# Nanobody swaps against a DRBM domain-containing protein from *Rhizoctonia solani*

Target sequence: MTRFYTRIYTPSRTSGYRDQLNVWSDRVHIGHIQFTTQGFYHQTDQMQYQAIPFFPQIINYGDRYQAHGQSDLDAKRLSLSRISQDRLSVDTGSIIFDHLSNVPGSVVLQPRLIMYGAEESLVDPYVIGWGTSKRKAEENAAEKLLTSRRYCFY

Starting nanobody: QVQLQESGGGLVQAGGSLRLSCAASGRTSRIITIGWFRQAPGKEREFVAAIAWLSDGTNYADSVKGRFTISRDNAKNTVYLQMNSLKPEDTAVYYCAARSARRRDDDYDYWGQGTQVTVSS

Computed backbone of the complex, before any changes:
């Protein structure tokens, strides 16, 4: 049975971000996210560490269920109807819809139906971690992954 | 997938300067780090300098700090090694190398053919 993820994982306020990332990865049945770190000097005499996550490819199966309508509601209903007809194992109440087009009277929505593929180093500058130690750099990368709302789905 | 080509090597007198170039081609959007390494006859290959592809961070071997400068021209996908105050012990084949997003390890996985630098007394 293929499982699609639709919810954005929100980190707890009570634990470190690497711990929260591990909780998330356990929930979605993937391995714990690994990081590679490397030290650099920028213009100072102090070393700064860069941490790059090794993260699974994000695949949105929902491009098959994009729908056009006169309003958000119309397009959403059509997309959900198509998902229901295909009997996908998803919580339809939790599906996030993205606008591909949003012109009055002509809306196109695409649902997020997330699967995780093969792991690779994630080169998105937004989620690269920095810190004065390897541990701090990895915490910073984990924080960015969890708070970006673009990587950790469940 | 990533191809690296060095140029700019040659013969120079001690105290002189050379600038090496490393032109990257192929899937350059996947590069994380470009580094320079060197190997003198009968010795192990050693790290010289590295530059992060996604920032302005650099790192240098102690033996070259203050004399060598690594830089990058993103428009040309080219990394430079400016070598000043050259010494006979800098004589080696210089290699550029790339660490890519292809694997989770931190090893350099693409290497150029090398360019000879010879520093005479």
């Amino acid at each position: 049975m293929t499982r699609f993820y639709t919810r954005i994982y929100t980190p707890s306020r009570t634990s470190g971000y690497r711990d929260q990332l591990n909780v998330w990865s356990d929930r979605v049945h993937i391995g714990h996210i690994q990081f590679t770190t490397q030290g650099f000097y920028h213009q100072t005499d102090q070393m700064q560490y860069q941490a790059i996550p090794f993260f699974p490819q994000i695949i949105n199966y929902g491009d098959r269920y994009q729908a056009h309508g006169q309003s958000d509601l119309d397009a959403k209903r059509l997309s959900l109807s198509r998902i229901s007809q295909d009997r996908l194992s998803v919580d339809t109440g939790s599906i996030i819809f993205d606008h591909l087009s949003n012109v009055p009277g002509s809306v196109v929505l695409q649902p997020r139906l997330i699967m995780y593929g093969a792991e690779e180093s994630l080169v998105d500058p937004y989620v690269i971690g920095w810190g004065t130690s390897k541990r701090k750099a990895e915490e910073n990368a984990a924080e960015k992954l969890l708070t970006s709302r673009r990587y950790c789905f469940y | 997938q990533v191809q690296l080509q060095e140029s700019g090597g040659g013969l120079v007198q001690a105290g002189g300067s050379l600038r090496l170039s490393c032109a990257a081609s192929g899937r350059t959007s996947r590069i994380i780090t470009i580094g320079w390494f060197r190997q003198a006859p009968g010795k192990e290959r050693e790290f010289v300098a590295a530059i992060a592809w996604l920032s302005d961070g650099t790192n240098y071997a102690d033996s070259v700090k203050g004399r060598f400068t690594i830089s990058r021209d993103n428009a040309k996908n080219t990394v430079y090694l400016q070598m000043n105050s050259l010494k006979p012990e800098d004589t080696a084949v210089y290699y550029c190398a790339a660490r890519s997003a292809r694997r989770r390890d931190d090893d350099y996985d693409y290497w150029g053919q090398g360019t000879q630098v010879t520093v005479s007394s």

The site consists mainly of target strands carrying Q34, T36 to H42, Q50, I52, F54, E120, S121 and W130, with loop residues such as V123 and I128 and the helical K134. Numbering is sequential along each chain rather than by an antibody scheme, and residues belong to the binder unless assigned to the target.

All structures and outcomes here are computed, and none is measured in a laboratory. Each step is compared with the parent sequence, the best design up to that point.

## CDR2 and CDR3

Step 1 applies A52Q+A101S, in CDR2 and CDR3 respectively. The starting binder has no reliable placement, so neither alanine has known contacts. The pair seems to diminish predicted affinity and is dropped. The variant is also unplaced, leaving no structural explanation.

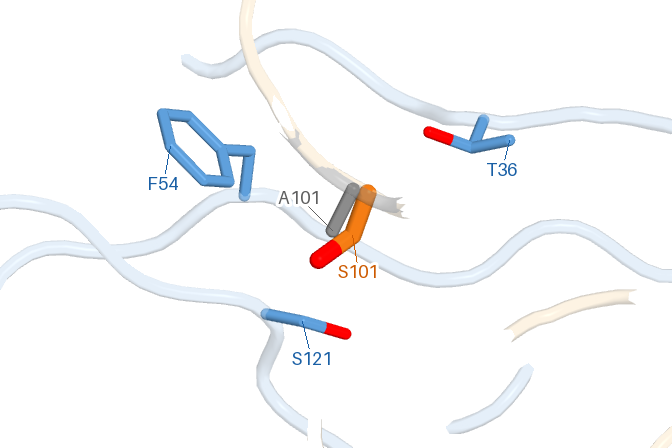
A101S, with the old binder laid onto the new pose, near target T36, F54 and S121 (old side chain gray, new orange, target residues blue). Only one of the repeated predictions is pictured each time, with dashes for its possible hydrogen bonds; the discussion ignores those that don't recur across predictions.

Step 2 introduces L54I+R102K+R103T into the same unplaced binder. The variant is predicted to associate more readily and becomes the parent sequence. I54 rests against target I52 and I128, K102 grazes target F54, and T103 grazes target T36 and F54. A branched hydrophobic side chain plausibly suits the isoleucine patch, although no swap is isolated.

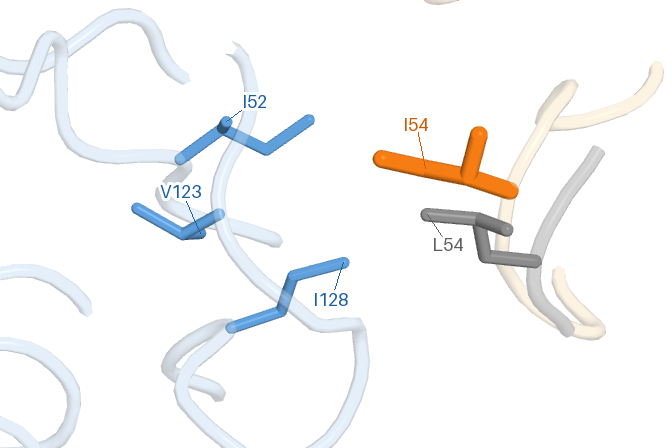
L54I beside target I52, V123 and I128.

Step 3 makes S55D+D56G+N59L in CDR2. S55 hydrogen-bonds to target Q50, D56 brushes target H42, and N59 lies against target Y41. The result is a weaker predicted hit and is discarded. Its placement is uncertain, perhaps because several polar groups facing the target strands change together.

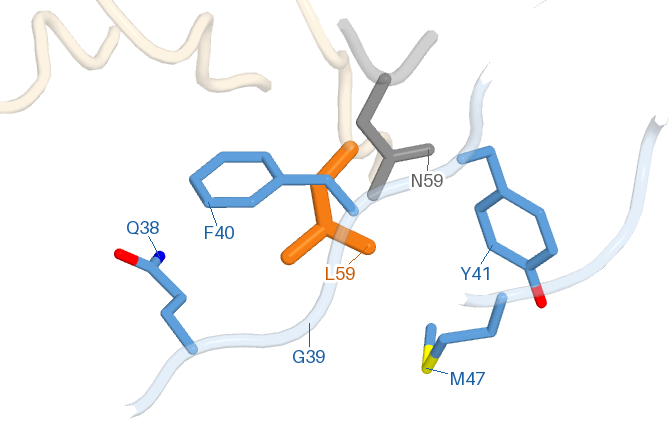
N59L beside target Q38 to Y41 and M47.

Step 4 combines S55D+T103R+Y108K. Besides the S55 bond to target Q50, this affects light contacts of T103 with target T36 and F54, and of Y108 with target Q38. The binder is expected to bind far less tightly, and the parent sequence stays. No dependable complex emerges; three new charges near uncharged residues may be hard to accommodate.

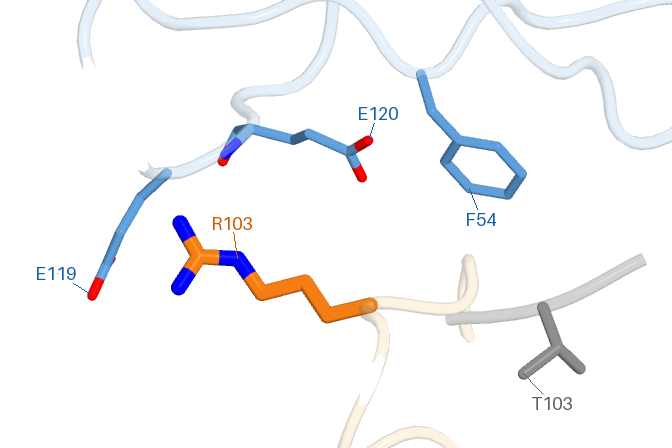
T103R, overlaid on the earlier pose, near target F54, E119 and E120.

Step 5 tests A52Q+S100T. A52 sits against target F40, while S100 has no persistent partner. The pair is computed to be strongly unfavorable and is dropped. The binder loses its defined position, possibly because glutamine needs more room than this version of CDR2 offers.

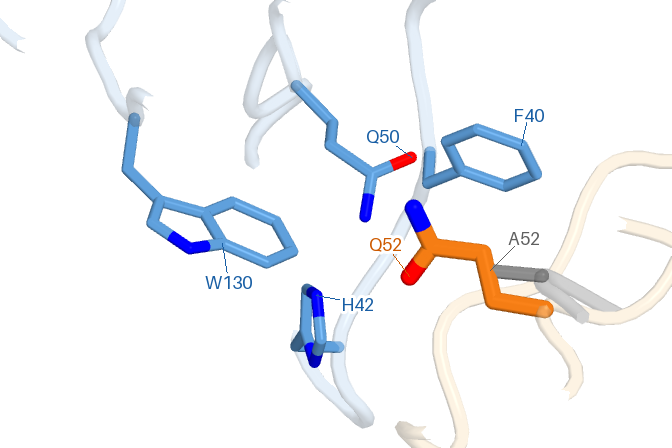
A52Q among target F40, H42, Q50 and W130.

## The loops around target F40 and Q50

Step 6 makes I31V+A52S+I54V. I31, in CDR1, skims target L122, A52 meets target F40, and I54 meets target I52 and I128. The swaps seem to leave predicted affinity about intact and are not retained. V31 has no steady partner, S52 keeps target F40 and hydrogen-bonds to target Q50, and V54 touches target V123 and I128. A101 gains contact with target S121, while R99 loses its hydrogen bond to target T36. Gains and losses may cancel.

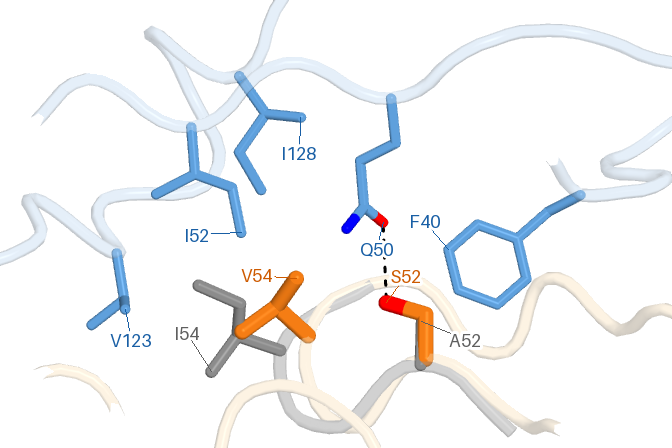
I54V and A52S with target F40, Q50, I52, V123 and I128.

Step 7 applies I51V+D106W+Y108W. The existing contacts are light: I51 with target F40, D106 with target T37 and K134, and Y108 with target Q38. The variant is predicted to associate far less readily and is set aside. It cannot be placed reliably. Two tryptophans may crowd this polar edge, and one removes an acid near the target lysine.

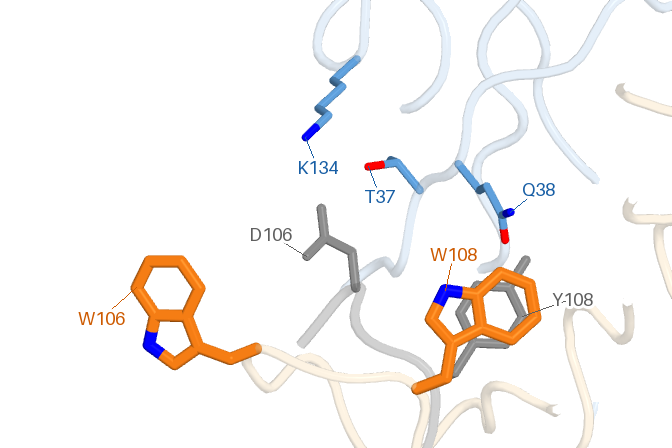
D106W and Y108W, overlaid on the earlier pose, near target T37, Q38 and K134.

Step 8 introduces A52G+T58K+T103A. A52 contacts target F40, T58 forms a backbone-to-backbone hydrogen bond with target Y41, and T103 grazes target T36 and F54. This is a weaker predicted hit, and the parent sequence stands. With placement uncertain, the lost alanine methyl and the replacement of strand-favoring T58 are both possible causes.

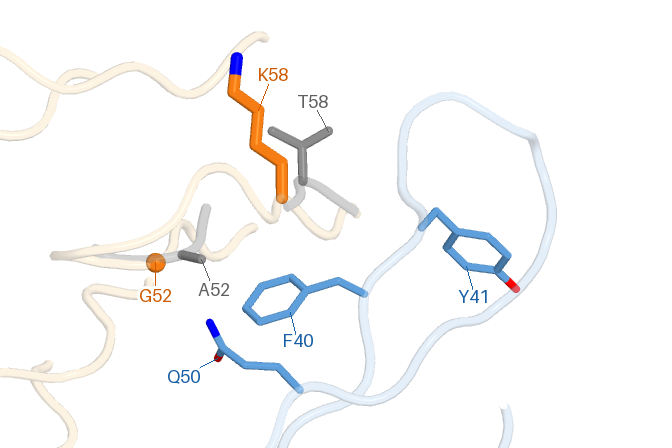
T58K and A52G beside target F40, Y41 and Q50.

Step 9 pairs A52Q+S55G, changing the residues that touch target F40 and hydrogen-bond to target Q50. The binder is expected to bind more tightly and becomes the parent sequence. Q52 spans target F40 and W130, and G55 brushes target W130. Hydrogen bonds appear from the I54 backbone to target Q50, from D56 to target H42, and from the T103 backbone to target S121. Those from T33 to target Q38 and R99 to target T36 disappear. Since A52Q fared poorly alongside S55, glycine may supply the room or flexibility it needs.

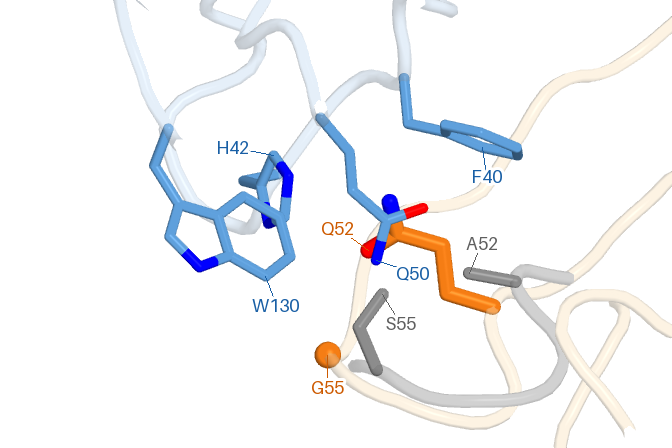
A52Q and S55G among target F40, H42, Q50 and W130.

## CDR1 and the face around target I52

Step 10 tests I32F+S100T. I32 lies against target I52 and V123, and S100 still lacks a steady partner. The pair is computed to be unfavorable and is dropped. F32 contacts target T36, Q38, Q50 and I52, while T100 stays unengaged. R104 gains a hydrogen bond to target Q34, but backbone bonds from T103 to target S121 and R104 to target T36 are lost, which may explain the decline.

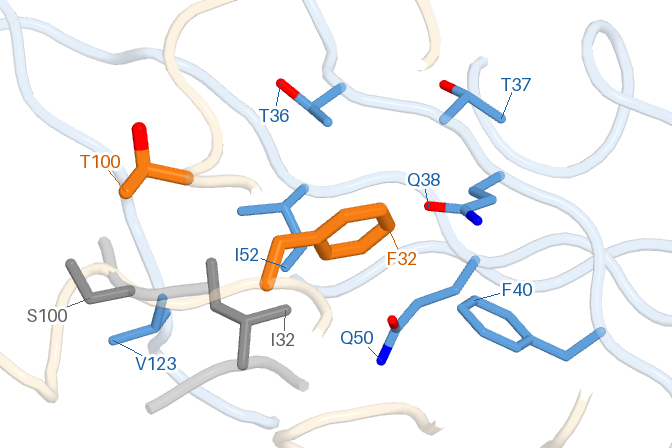
I32F and S100T with target T36, T37, Q38, F40, Q50, I52 and V123.

Step 11 makes I32F+I51V+A101S. I32 touches target I52 and V123, I51 has no persistent contact, and A101 rests on target S121. The swaps seem to enhance predicted affinity and are carried forward. F32 now lies among target T36, I52, F54 and S121. V51 brushes target F40, S101 brushes target T36 and F54, and R30 gains target E120. T33 leaves target F40, and the same backbone bonds vanish as in step 10, so their loss alone cannot explain that result. The ring's position, toward target F54, may matter more.

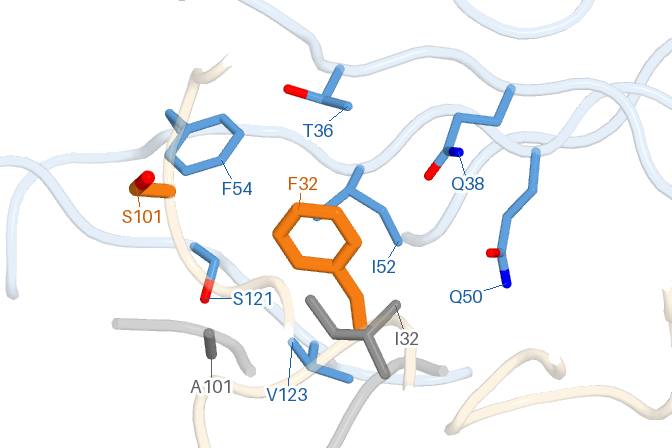
I32F and A101S with target T36, Q38, Q50, I52, F54, S121 and V123.

## The strand edge at target G39 to H42 and its flanks

Step 12 applies I54L+T58D+N59P. I54 contacts target V123 and I128 and bonds through its backbone to target Q50. T58 pairs with the target Y41 backbone, while N59 hydrogen-bonds to the target G39 backbone and touches target F40. The variant is predicted to associate far less readily and is discarded. No reliable placement remains. Proline lacks asparagine's hydrogen-bond donors and could distort the adjacent backbone pairing.

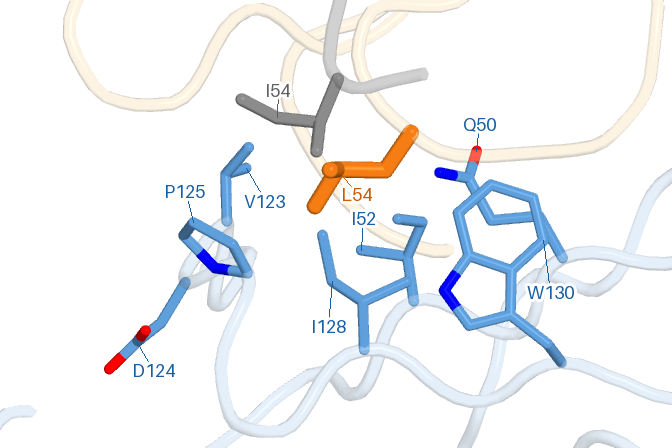
I54L, overlaid on the earlier pose, near target Q50, I52, V123, I128 and W130.

Step 13 introduces G57Y+T58N. G57 skims target F40, Y41 and H42, next to the T58 backbone bond. The result is a far weaker predicted hit and is not kept. Its position is unresolved, suggesting that this close approach leaves little space for a ring or depends on glycine's flexibility.

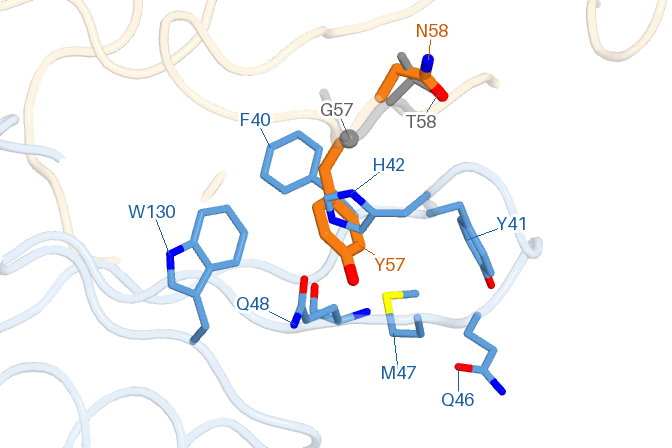
G57Y and T58N, overlaid on the earlier pose, near target F40, Y41, H42 and W130.

Step 14 combines R30E+F32I+G57K. R30 forms a salt bridge with target E120 and a backbone bond to target S121. F32 contacts target T36, I52, F54 and S121, and G57 skims the strand edge. The binder is expected to bind far less tightly, so the parent sequence stays. The complex becomes ill-defined. Repulsion from target E120, loss of the ring and bulk at 57 could each contribute.

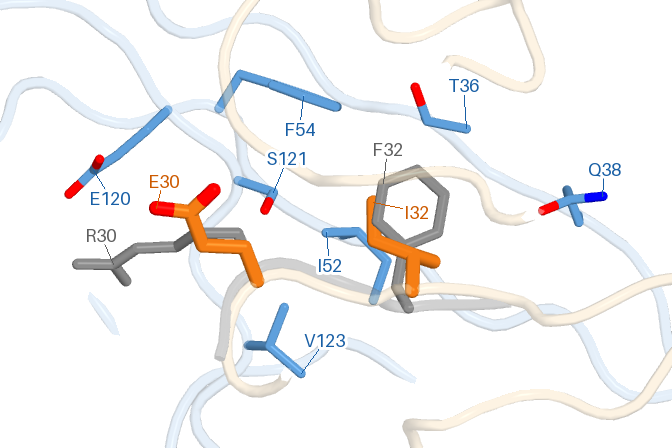
F32I and R30E, overlaid on the earlier pose, near target T36, I52, F54, E120 and S121.

Step 15 tests G57F+N59F+K102H. G57 and N59 line target G39 to H42, while K102 lies on target F54 and forms a salt bridge with target E119. The combination is computed to be strongly unfavorable and is dropped. Placement is again uncertain. The rings may obstruct the strand edge, and mostly neutral histidine is a poor salt-bridge partner.

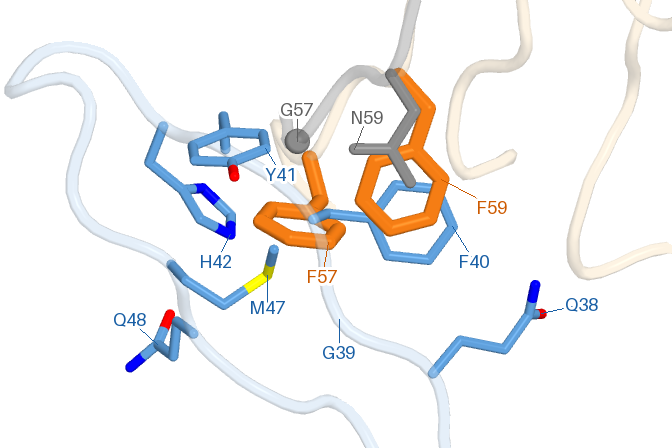
N59F and G57F, overlaid on the earlier pose, near target Q38 to H42, M47 and Q48.

## The region around target S121 and V123

Step 16 makes S29N+F32Y+S100T. S29 grazes target V123, F32 contacts target T36, I52, F54 and S121, and the S100 backbone now bonds to target S121. The swaps seem to enhance predicted affinity and are kept. N29 and T100 preserve their predecessors' contacts, and Y32 adds target V123. I54 loses that residue, and Q52 loses a hydrogen bond to target Q50. Broader ring contact may help, but tyrosine is not tested alone.

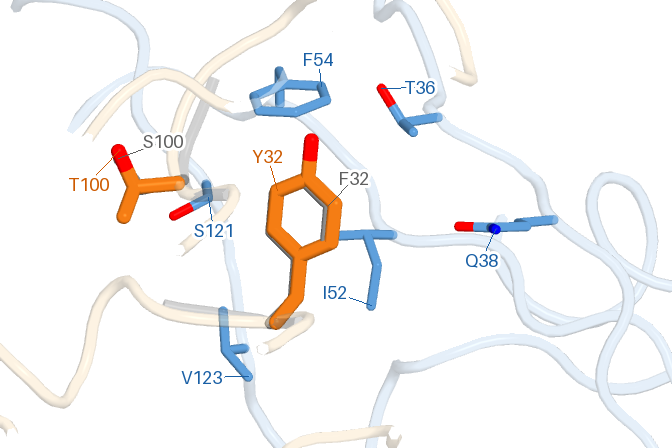
F32Y and S100T with target T36, Q38, I52, F54, S121 and V123.

## The complete interface

The step 16 design is the best overall, combining the swaps of steps 2, 9, 11 and 16. It is predicted to bind far better than the start, with a confidently modelled interface.

Final nanobody: QVQLQESGGGLVQAGGSLRLSCAASGRTNRIYTIGWFRQAPGKEREFVAAVQWIGDGTNYADSVKGRFTISRDNAKNTVYLQMNSLKPEDTAVYYCAARTSKTRDDDYDYWGQGTQVTVSS

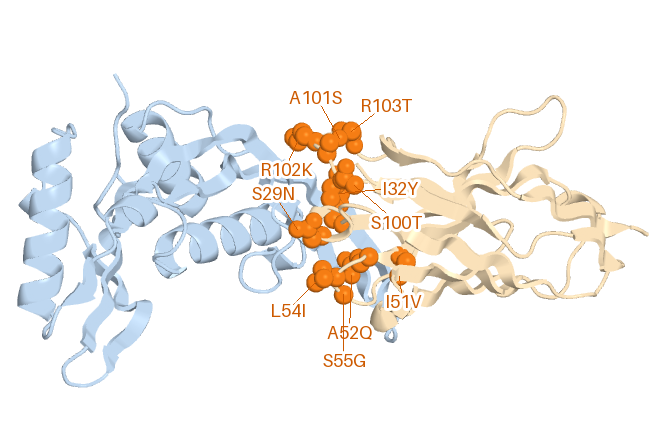
The final complex, with the target pale blue, the binder pale orange and side chains that differ from the start as orange spheres.

The predictions favor an aromatic residue at binder position 32, over target T36, I52, F54, S121 and V123, and a branched aliphatic residue at 54, against target I128. Q52 covers target F40, Q50 and W130, and is favored when accompanied by G55.

Along the strand edge, the favored arrangement is D56 bonding to target H42, glycine at 57, T58 pairing with the target Y41 backbone, and N59 bonding to the target G39 backbone. Elsewhere, R30 and D105 form salt bridges with target E120 and K134, R99 hydrogen-bonds to target Q38, and K102 rests on target Q34 and F54. The backbones of R30 and T100 hold target S121.

The predictions disfavor variants with bulk at 57, replacements of T58 or N59, an acid at 30 or 55, or tryptophans at 106 and 108. Because every step changes several residues, these preferences are inferred from combinations.